Side-chain recognition between a nanobody and the XerC core-binding domain

The target was the core-binding domain of the tyrosine recombinase XerC from Methylobacterium nodulans.

Target sequence: PDLREAAAAWLAVLKTERRFSENTVEAYGRDLRQFLAHLARSGAAPDIPALVALKPRDLRAFMAARRAEGVSGRSLMRALAALRSFARHLD

Starting nanobody, numbered sequentially along the chain: QLQLVESGGGLVQAGGSLRLSCTASGSARYMGWFRQGPGKEREFVAVIDVSRPRTYYVDSVKGRFTISRDNAKNTLYLQMNSLKSEDTAVYYCAAIRFRSIPEYYWGKGTRVTVSS

Predicted starting complex, target first:
């Protein structure tokens, strides 16, 4: 709920104020969705508390799971950039 | 540098209440409480997003604990009711910054002991 709303606002800012390409905005949105899905698999609710409670090992586990699924190194680097961008939006 | 000082910890019987305070030298959008029980990792208890505002709690404390903030005093509170032995922990006030993962500015902690 709150996290979904924050994600929508973030993507709108990227498109309208930061003038990111539609392809980049779409890719960032997919990257965040994949991360939130990973958090849901661990039993954590995909809302603000899940992000507040994150530890570095949670991010590492996400990256490892994505590599095991065959995701390329370049796609992983983009996912990290997307997560950093979203984190700045929340801050 | 953001500085946080907790107070209000102590010994309390199960079923009792206690109110923790945290005075901050500055502000952050997200401020909250974490706790660390014996032999355990520090865990999330409650957080307030001061900009909305909006509060969030770990499930085990919902309905029993209330986080609040007095903006004029720059003070964060945690009202703890219906305390249980499993609530025994050192409670830490935190200011939280989001980078790629959360970064925390911690107080020194205040000890809460719940006895039967």
């Amino acid at each position: 709920p709150d996290l979904r709303e924050a994600a929508a606002a973030w993507l709108a800012v990227l498109k309208t104020e930061r003038r990111f390409s539609e392809n980049t905005v779409e890719a960032y949105g997919r990257d965040l969705r994949q991360f939130l899905a990973h958090l849901a698999r661990s039993g954590a609710a995909p809302d603000i508390p899940a992000l507040v409670a994150l530890k570095p090992r949670d991010l590492r586990a996400f990256m490892a799971a994505r590599r095991a699924e065959g995701v390329s190194g370049r796609s992983l680097m983009r996912a990290l950039a997307a997560l950093r961008s979203f984190a700045r939006h929340l801050d | 540098q953001l500085q946080l000082v907790e107070s209000g910890g102590g010994l309390v019987q199960a079923g009792g209440s206690l109110r923790l305070s945290c005075t901050a030298s500055g502000s952050a959008r997200y401020m909250g409480w974490f706790r660390q029980g014996p032999g355990k990792e520090r865990e999330f208890v409650a957080v307030i997003d001061v900009s909305r505002p909006r509060t969030y709690y770990v499930d085990s404390v919902k309905g029993r604990f209330t986080i609040s903030r007095d903006n004029a005093k720059n003070t964060l509170y945690l009202q703890m009711n219906s305390l249980k032995s499993e609530d025994t922990a050192v409670y830490y006030c935190a200011a939280i910054r989001f980078r790629s993962i959360p970064e925390y500015y911690w107080g020194k902690g205040t000890r809460v002991t719940v006895s039967s």

However plausible they seem, the structures and binding effects described here were all computed, and none was measured.

The first mutant carried V47I, and its binding was predicted to be poorer than that of the starting design, which stayed as the template, the best design so far. Binder V47 had rested against V52 in a target helix. Isoleucine reached target P49 as well, but binder F34 lost target V52, binder S100 lost target R84, and binder Y104 lost its hydrogen bond to the backbone of target L54. The extra bulk may have nudged the surfaces out of register.

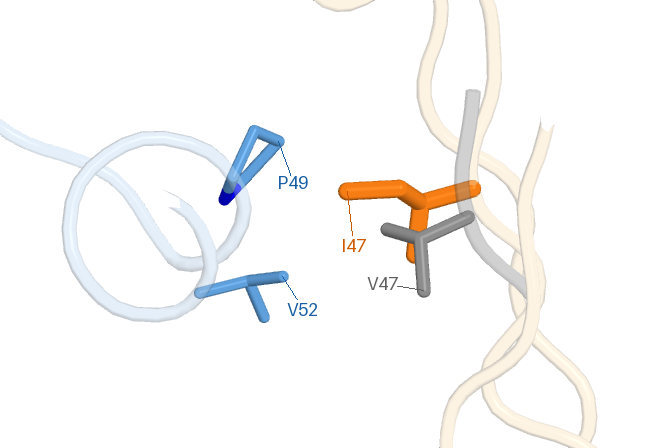
V47I beside target P49 and V52, with the old side chain in gray, the new one in orange and target residues in blue. Each close-up shows one of several predicted models, with close polar atoms joined by dashes; some don't hold up in repeat predictions, and the text doesn't count them.

Under I96V, modelled binding was severely impaired. Binder I96, in the third antigen-binding loop (CDR3), had also leaned on target V52, and with valine there the nanobody could not be placed reliably on the target. The shorter side chain perhaps left a gap, although that contact hardly explains so large an effect.

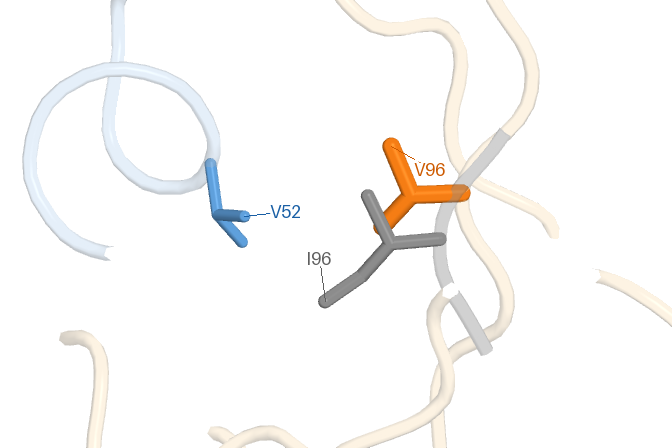
I96V shown with target V52.

For R52D+R97Q+F98L+R99F, the predicted binding outlook was strongly negative, and no dependable complex emerged. In the template, binder R97 had formed a salt bridge with target D91, while binder F98 lay among target L51, V52, A87, L90 and D91. Binder R52 and R99 had only grazed the target. Losing the charge pair and the ring together was a plausible cause, but the mutations could not be judged separately.

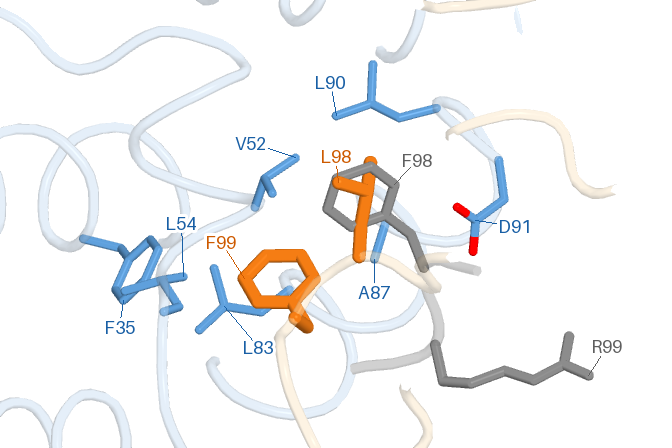
F98L+R99F with target F35, V52, L54, L83, A87, L90 and D91.

With R29H+Y56E+I96N+R97I, binding was expected to be far poorer, and the binding mode became uncertain. Binder R29 had hydrogen-bonded to the backbone of target L90, and binder Y56 to target D2. The mutant put a carboxylate where it might repel that aspartate, set a polar amide at the position facing target V52, and removed the charge paired with target D91. Any of these changes could have contributed.

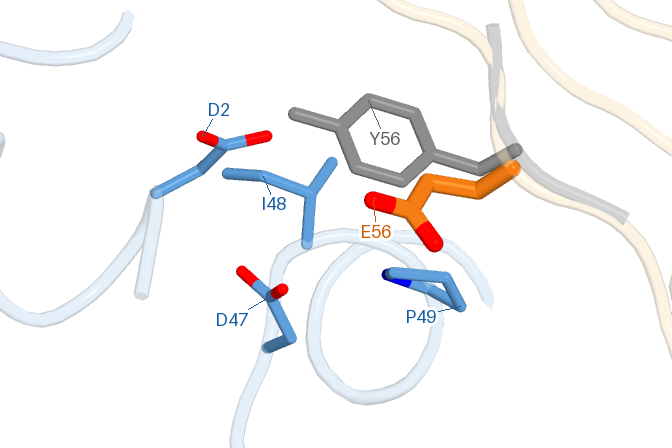
Y56E, laid onto the template's pose, with target D2, D47, I48 and P49.

Predicted binding under Y30R was greatly impaired. The ring of binder Y30 had lain against I48 on a target helix, whereas the arginine mutant found no convincing position. A flexible, charged side chain was probably a poor substitute for an aromatic face over this nonpolar residue.

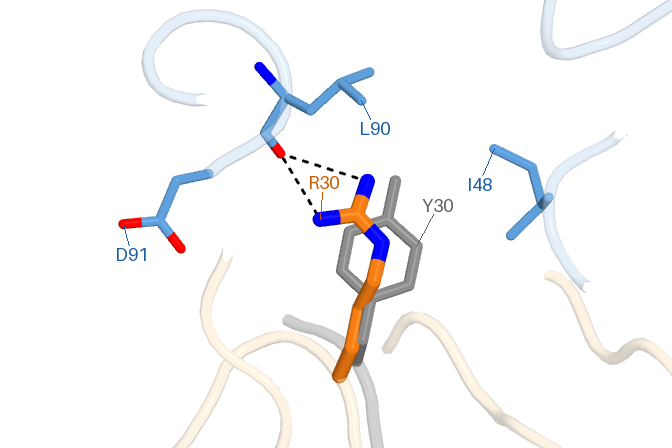
Y30R near target I48, L90 and D91.

The computed outlook for R54E+I96F+S100A+Y104I was very unfavorable, with no trustworthy arrangement of the chains. Binder R54 had made a salt bridge with target D2, and glutamate reversed its charge. Isoleucine lacked the hydroxyl of binder Y104, a residue that had hydrogen-bonded to the backbone of target V52 and L54. Binder I96 and S100 had touched target V52 and R84, respectively. With so much altered, no single cause could be assigned.

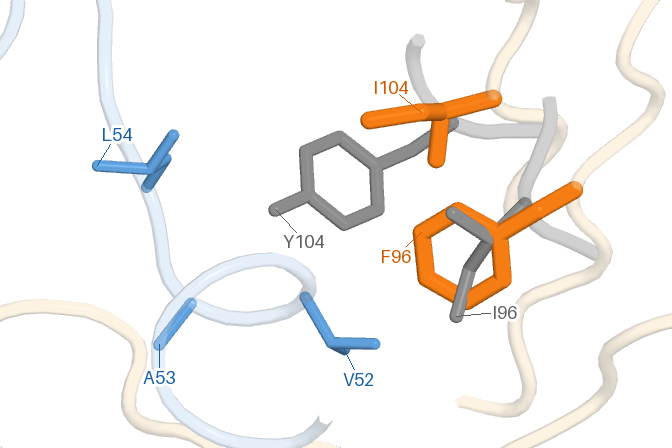
I96F+Y104I, superimposed on the template's pose, with target V52, A53 and L54.

When Y56T was made, binding was predicted to be much poorer, and the complex was poorly defined. Binder Y56 had both hydrogen-bonded to target D2 and covered target I48 and P49. Threonine retained a hydroxyl, but was presumably too short to span this polar and nonpolar patch.

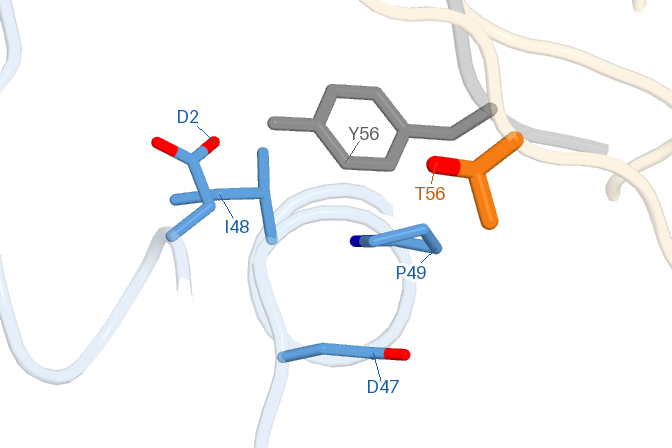
Y56T with target D2, D47, I48 and P49.

Under P102S, computed binding was badly impaired, and the nanobody's placement became doubtful. Binder P102 had sat against L54 in a target loop. Serine is small and polar, and probably offered the leucine too little hydrocarbon surface. The starting design was still the template.

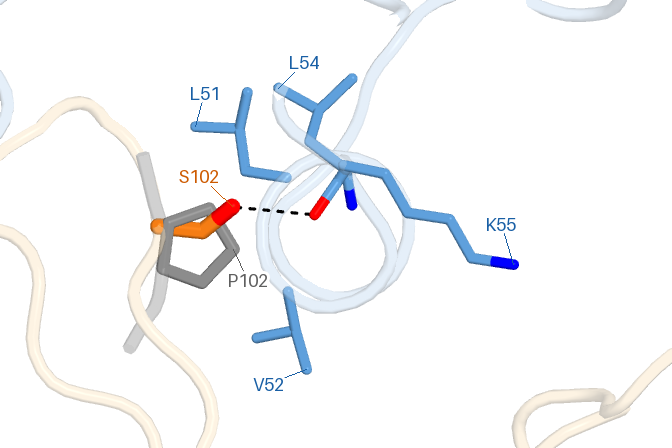
P102S with target L51, V52, L54 and K55.

For P102V, the predicted outlook was positive, and this mutant became the template. Valine kept the contact with target L54. The surrounding loop contacts shifted: binder I101 gained target L83 and left target P56, while binder F98 and S100 parted from target V52 and R84, respectively. Taken with the serine result, this suggested that the position needed a compact nonpolar side chain more than the proline ring itself.

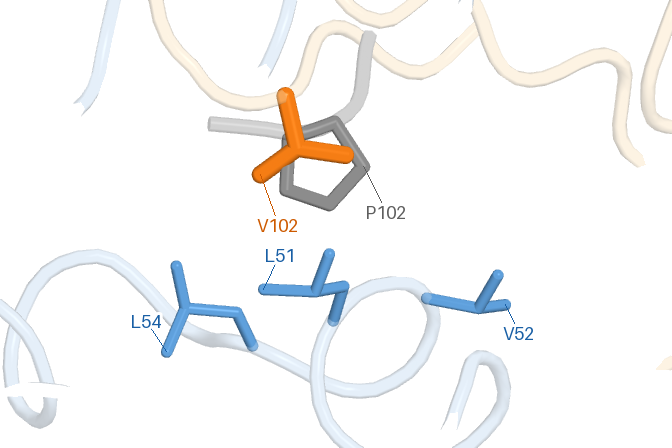
P102V with target L51, V52 and L54.

With Y30W+V47I+I101P+V102Y, binding was expected to be far poorer than for the new template, and no credible complex was obtained. Binder I101 had nestled against target L59, L83 and R84, and proline may have shortened that reach or distorted the loop. The other mutations enlarged side chains facing target I48, V52 and L54. V47I had already been unfavorable alone, but its share here was unknown.

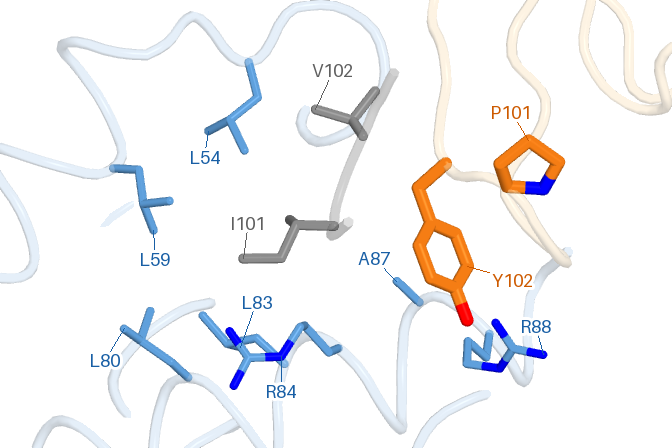
I101P+V102Y, laid onto the template's pose, with target L54, L59, L80, L83, R84, A87 and R88.

Modelled binding under Y56L was severely impaired, leaving the interface unresolved. Leucine could in principle have offered nonpolar surface to target I48 and P49, but could not replace the tyrosine's hydrogen bond to target D2. Since threonine had also fared badly, the site appeared to need the ring and its distant hydroxyl together.

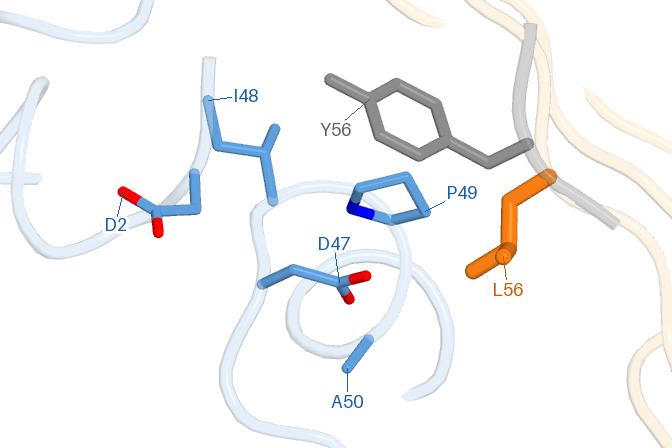
Y56L with target D2, D47, I48, P49 and A50.

The predicted outlook for R99S was roughly neutral, and the template was left unchanged. Binder R99 had merely brushed target R84, A87, R88 and D91, and serine kept only a glancing contact with that aspartate. The long, charged side chain seemed to contribute little in this setting.

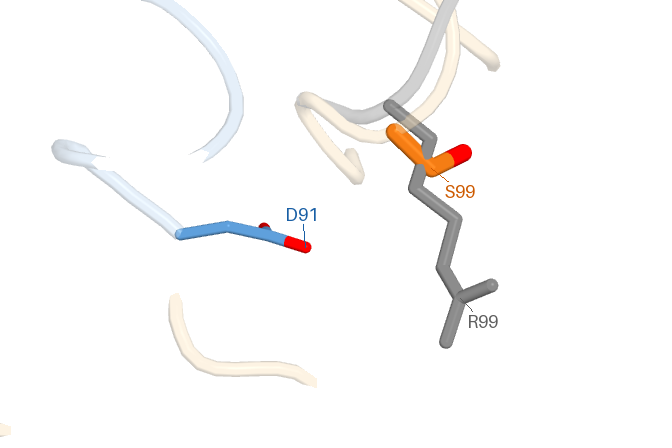
R99S beside target D91.

When F98K was introduced, binding was predicted to be much poorer, and the nanobody had no well-defined seat. Binder F98 had packed against target L51, A87, L90 and D91. Although lysine might have paired with the aspartate, the rest of this patch was hydrophobic, and burying a charge there was probably costly.

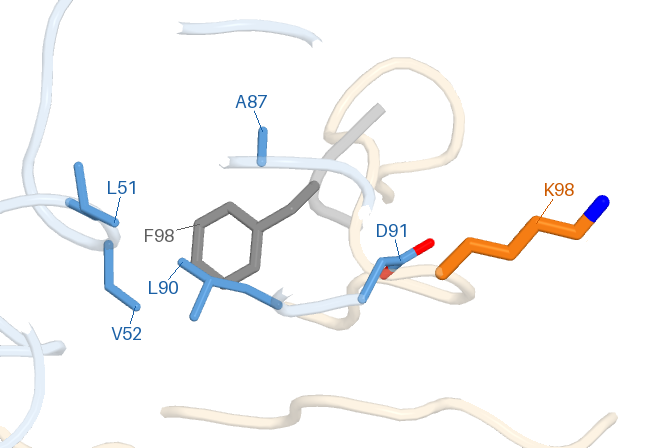
F98K, overlaid on the template's pose, with target L51, V52, A87, L90 and D91.

Under Y30W, computed binding was improved, and the mutation joined P102V in the template. Tryptophan preserved the packing against target I48 and added a hydrogen bond to the backbone of target L90. An indole offers both a broad nonpolar face and an NH donor, which probably suited it to bridging these residues. The same mutation had been part of an unfavorable combination earlier, showing how a group can conceal a useful member.

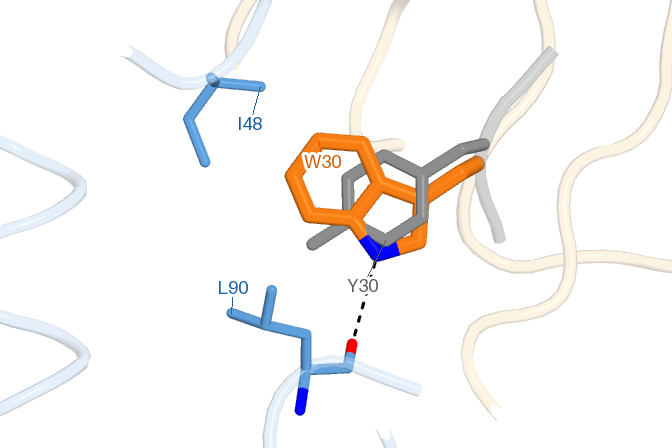
Y30W with target I48 and L90.

For F98L alone, the modelled outlook was negative, so the template kept phenylalanine. Leucine still touched target A87, L90 and D91, and its backbone still bonded to the aspartate, but it lost target L51 and a backbone-to-backbone hydrogen bond with target R88. Binder F44 and I96 also left target V52. New contacts from binder R29 to target L90 and D91, and from binder W30 to target V52, apparently did not make up for a looser fit in this version of the loop.

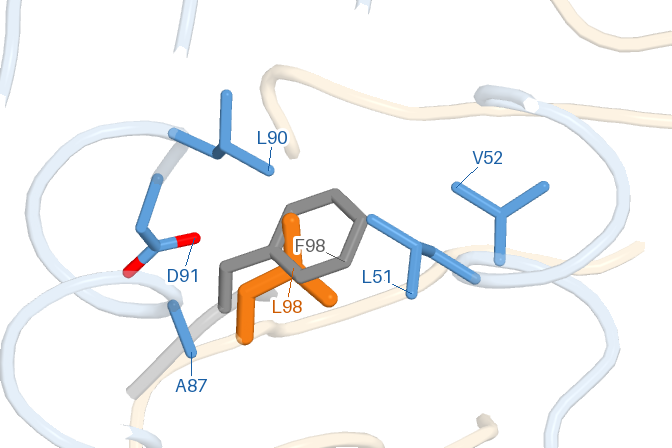
F98L with target L51, V52, A87, L90 and D91.

With V47Y+Y56K+R99D+Y104L, binding was expected to be far poorer, and the chains adopted no reliable arrangement. The mutant replaced the sensitive binder Y56, placed a large ring where valine had met target V52, and brought an acid near target D91. It also removed binder Y104, which had touched target V52 and hydrogen-bonded to the backbone there and at target L54. Each was a possible liability, but none was isolated.

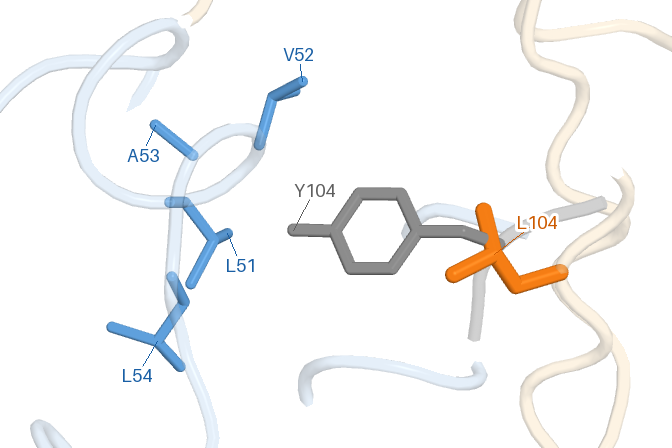
Y104L, laid onto the template's pose, with target L51, V52, A53 and L54.

Predicted binding under R29H was impaired, and the mutation was not kept. Binder R29 had hydrogen-bonded to the backbone of target L90, whereas histidine only skimmed target D91, probably for lack of reach. A salt bridge appeared between binder E41 and target K55, but did not seem to offset the loss.

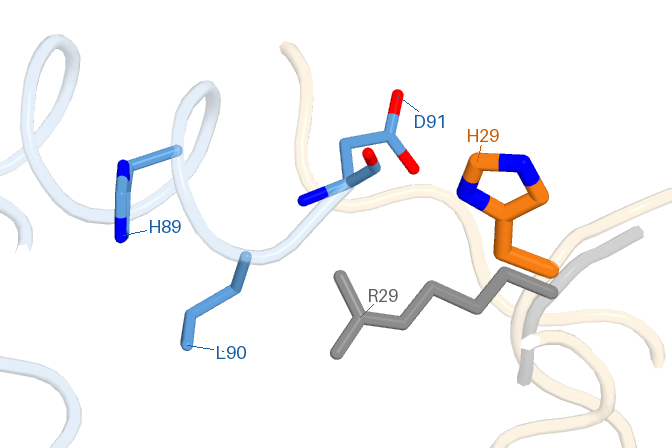
R29H with target H89, L90 and D91.

For F98L+R99S+I101L+V102P, the computed outlook was positive, and this mutant became the template. Binder L98 lay against target V52 and L90 and kept its backbone hydrogen bond to target D91, although the phenylalanine's contacts with target L51, A87 and R88 were gone. Where arginine had scarcely touched, binder S99 met target R88 and hydrogen-bonded to target D91 through both backbone and side chain. Binder L101 retained target L59, L83 and R84, and the restored binder P102 retained target L54. Elsewhere, binder R29 gained packing against target D91, while binder I96 and Y104 lost theirs against target V52.

Separately, on earlier templates, F98L had been unfavorable, R99S neutral, and proline inferior to valine, while I101L had never been tried alone. The gain may therefore have come from the loop settling differently as a unit, and no one mutation could be credited.

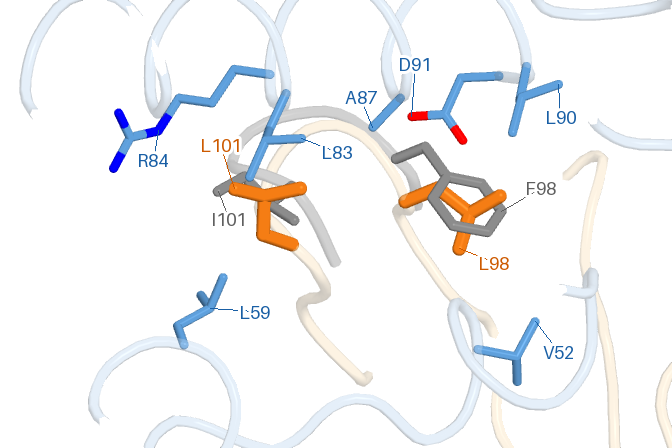
F98L+I101L with target V52, L59, L83, R84, A87, L90 and D91.

This mutant was the best design overall and was predicted to bind far better than the starting nanobody, through a confidently modelled interface. It differed from the start by Y30W+F98L+R99S+I101L, since binder position 102 had returned to proline.

Final sequence: QLQLVESGGGLVQAGGSLRLSCTASGSARWMGWFRQGPGKEREFVAVIDVSRPRTYYVDSVKGRFTISRDNAKNTLYLQMNSLKSEDTAVYYCAAIRLSSLPEYYWGKGTRVTVSS

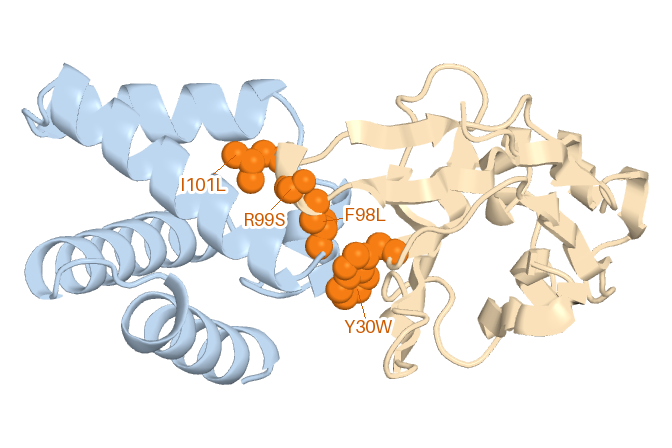
The whole final complex, with the target in pale blue, the binder in pale orange and the side chains that differ from the start as orange spheres.

Taken together, the predictions favored a binder that covered the hydrophobic helix bearing target I48, P49 and V52 with closely sized side chains. Binder position 30 did best with tryptophan, and position 56 with tyrosine, each combining aromatic packing with a hydrogen bond. Binder F34, F44 and V47 gathered around target V52, where the fit was delicate. Valine was preferred to isoleucine at binder position 47, and the reverse held at 96, although that residue no longer packed there in the final design.

In CDR3, the predictions favored nonpolar residues at binder positions 98 and 101, facing target L90 and the patch of target L59, L83 and R84, and proline or valine at 102 against target L54. Leucine at binder position 98 was favored only along with changes in its neighbors, including a serine at 99 that bonded to target D91. Polar contacts completed the final interface: binder R29 and Y104 hydrogen-bonded to the target backbone, and binder R54 and E41 paired with target D2 and R57, respectively, though of these binder residues only R29 was mutated alone. The predictions argued against a positive charge at binder position 30 or 98, serine at 102, histidine at 29, and any replacement tried for the tyrosine at 56.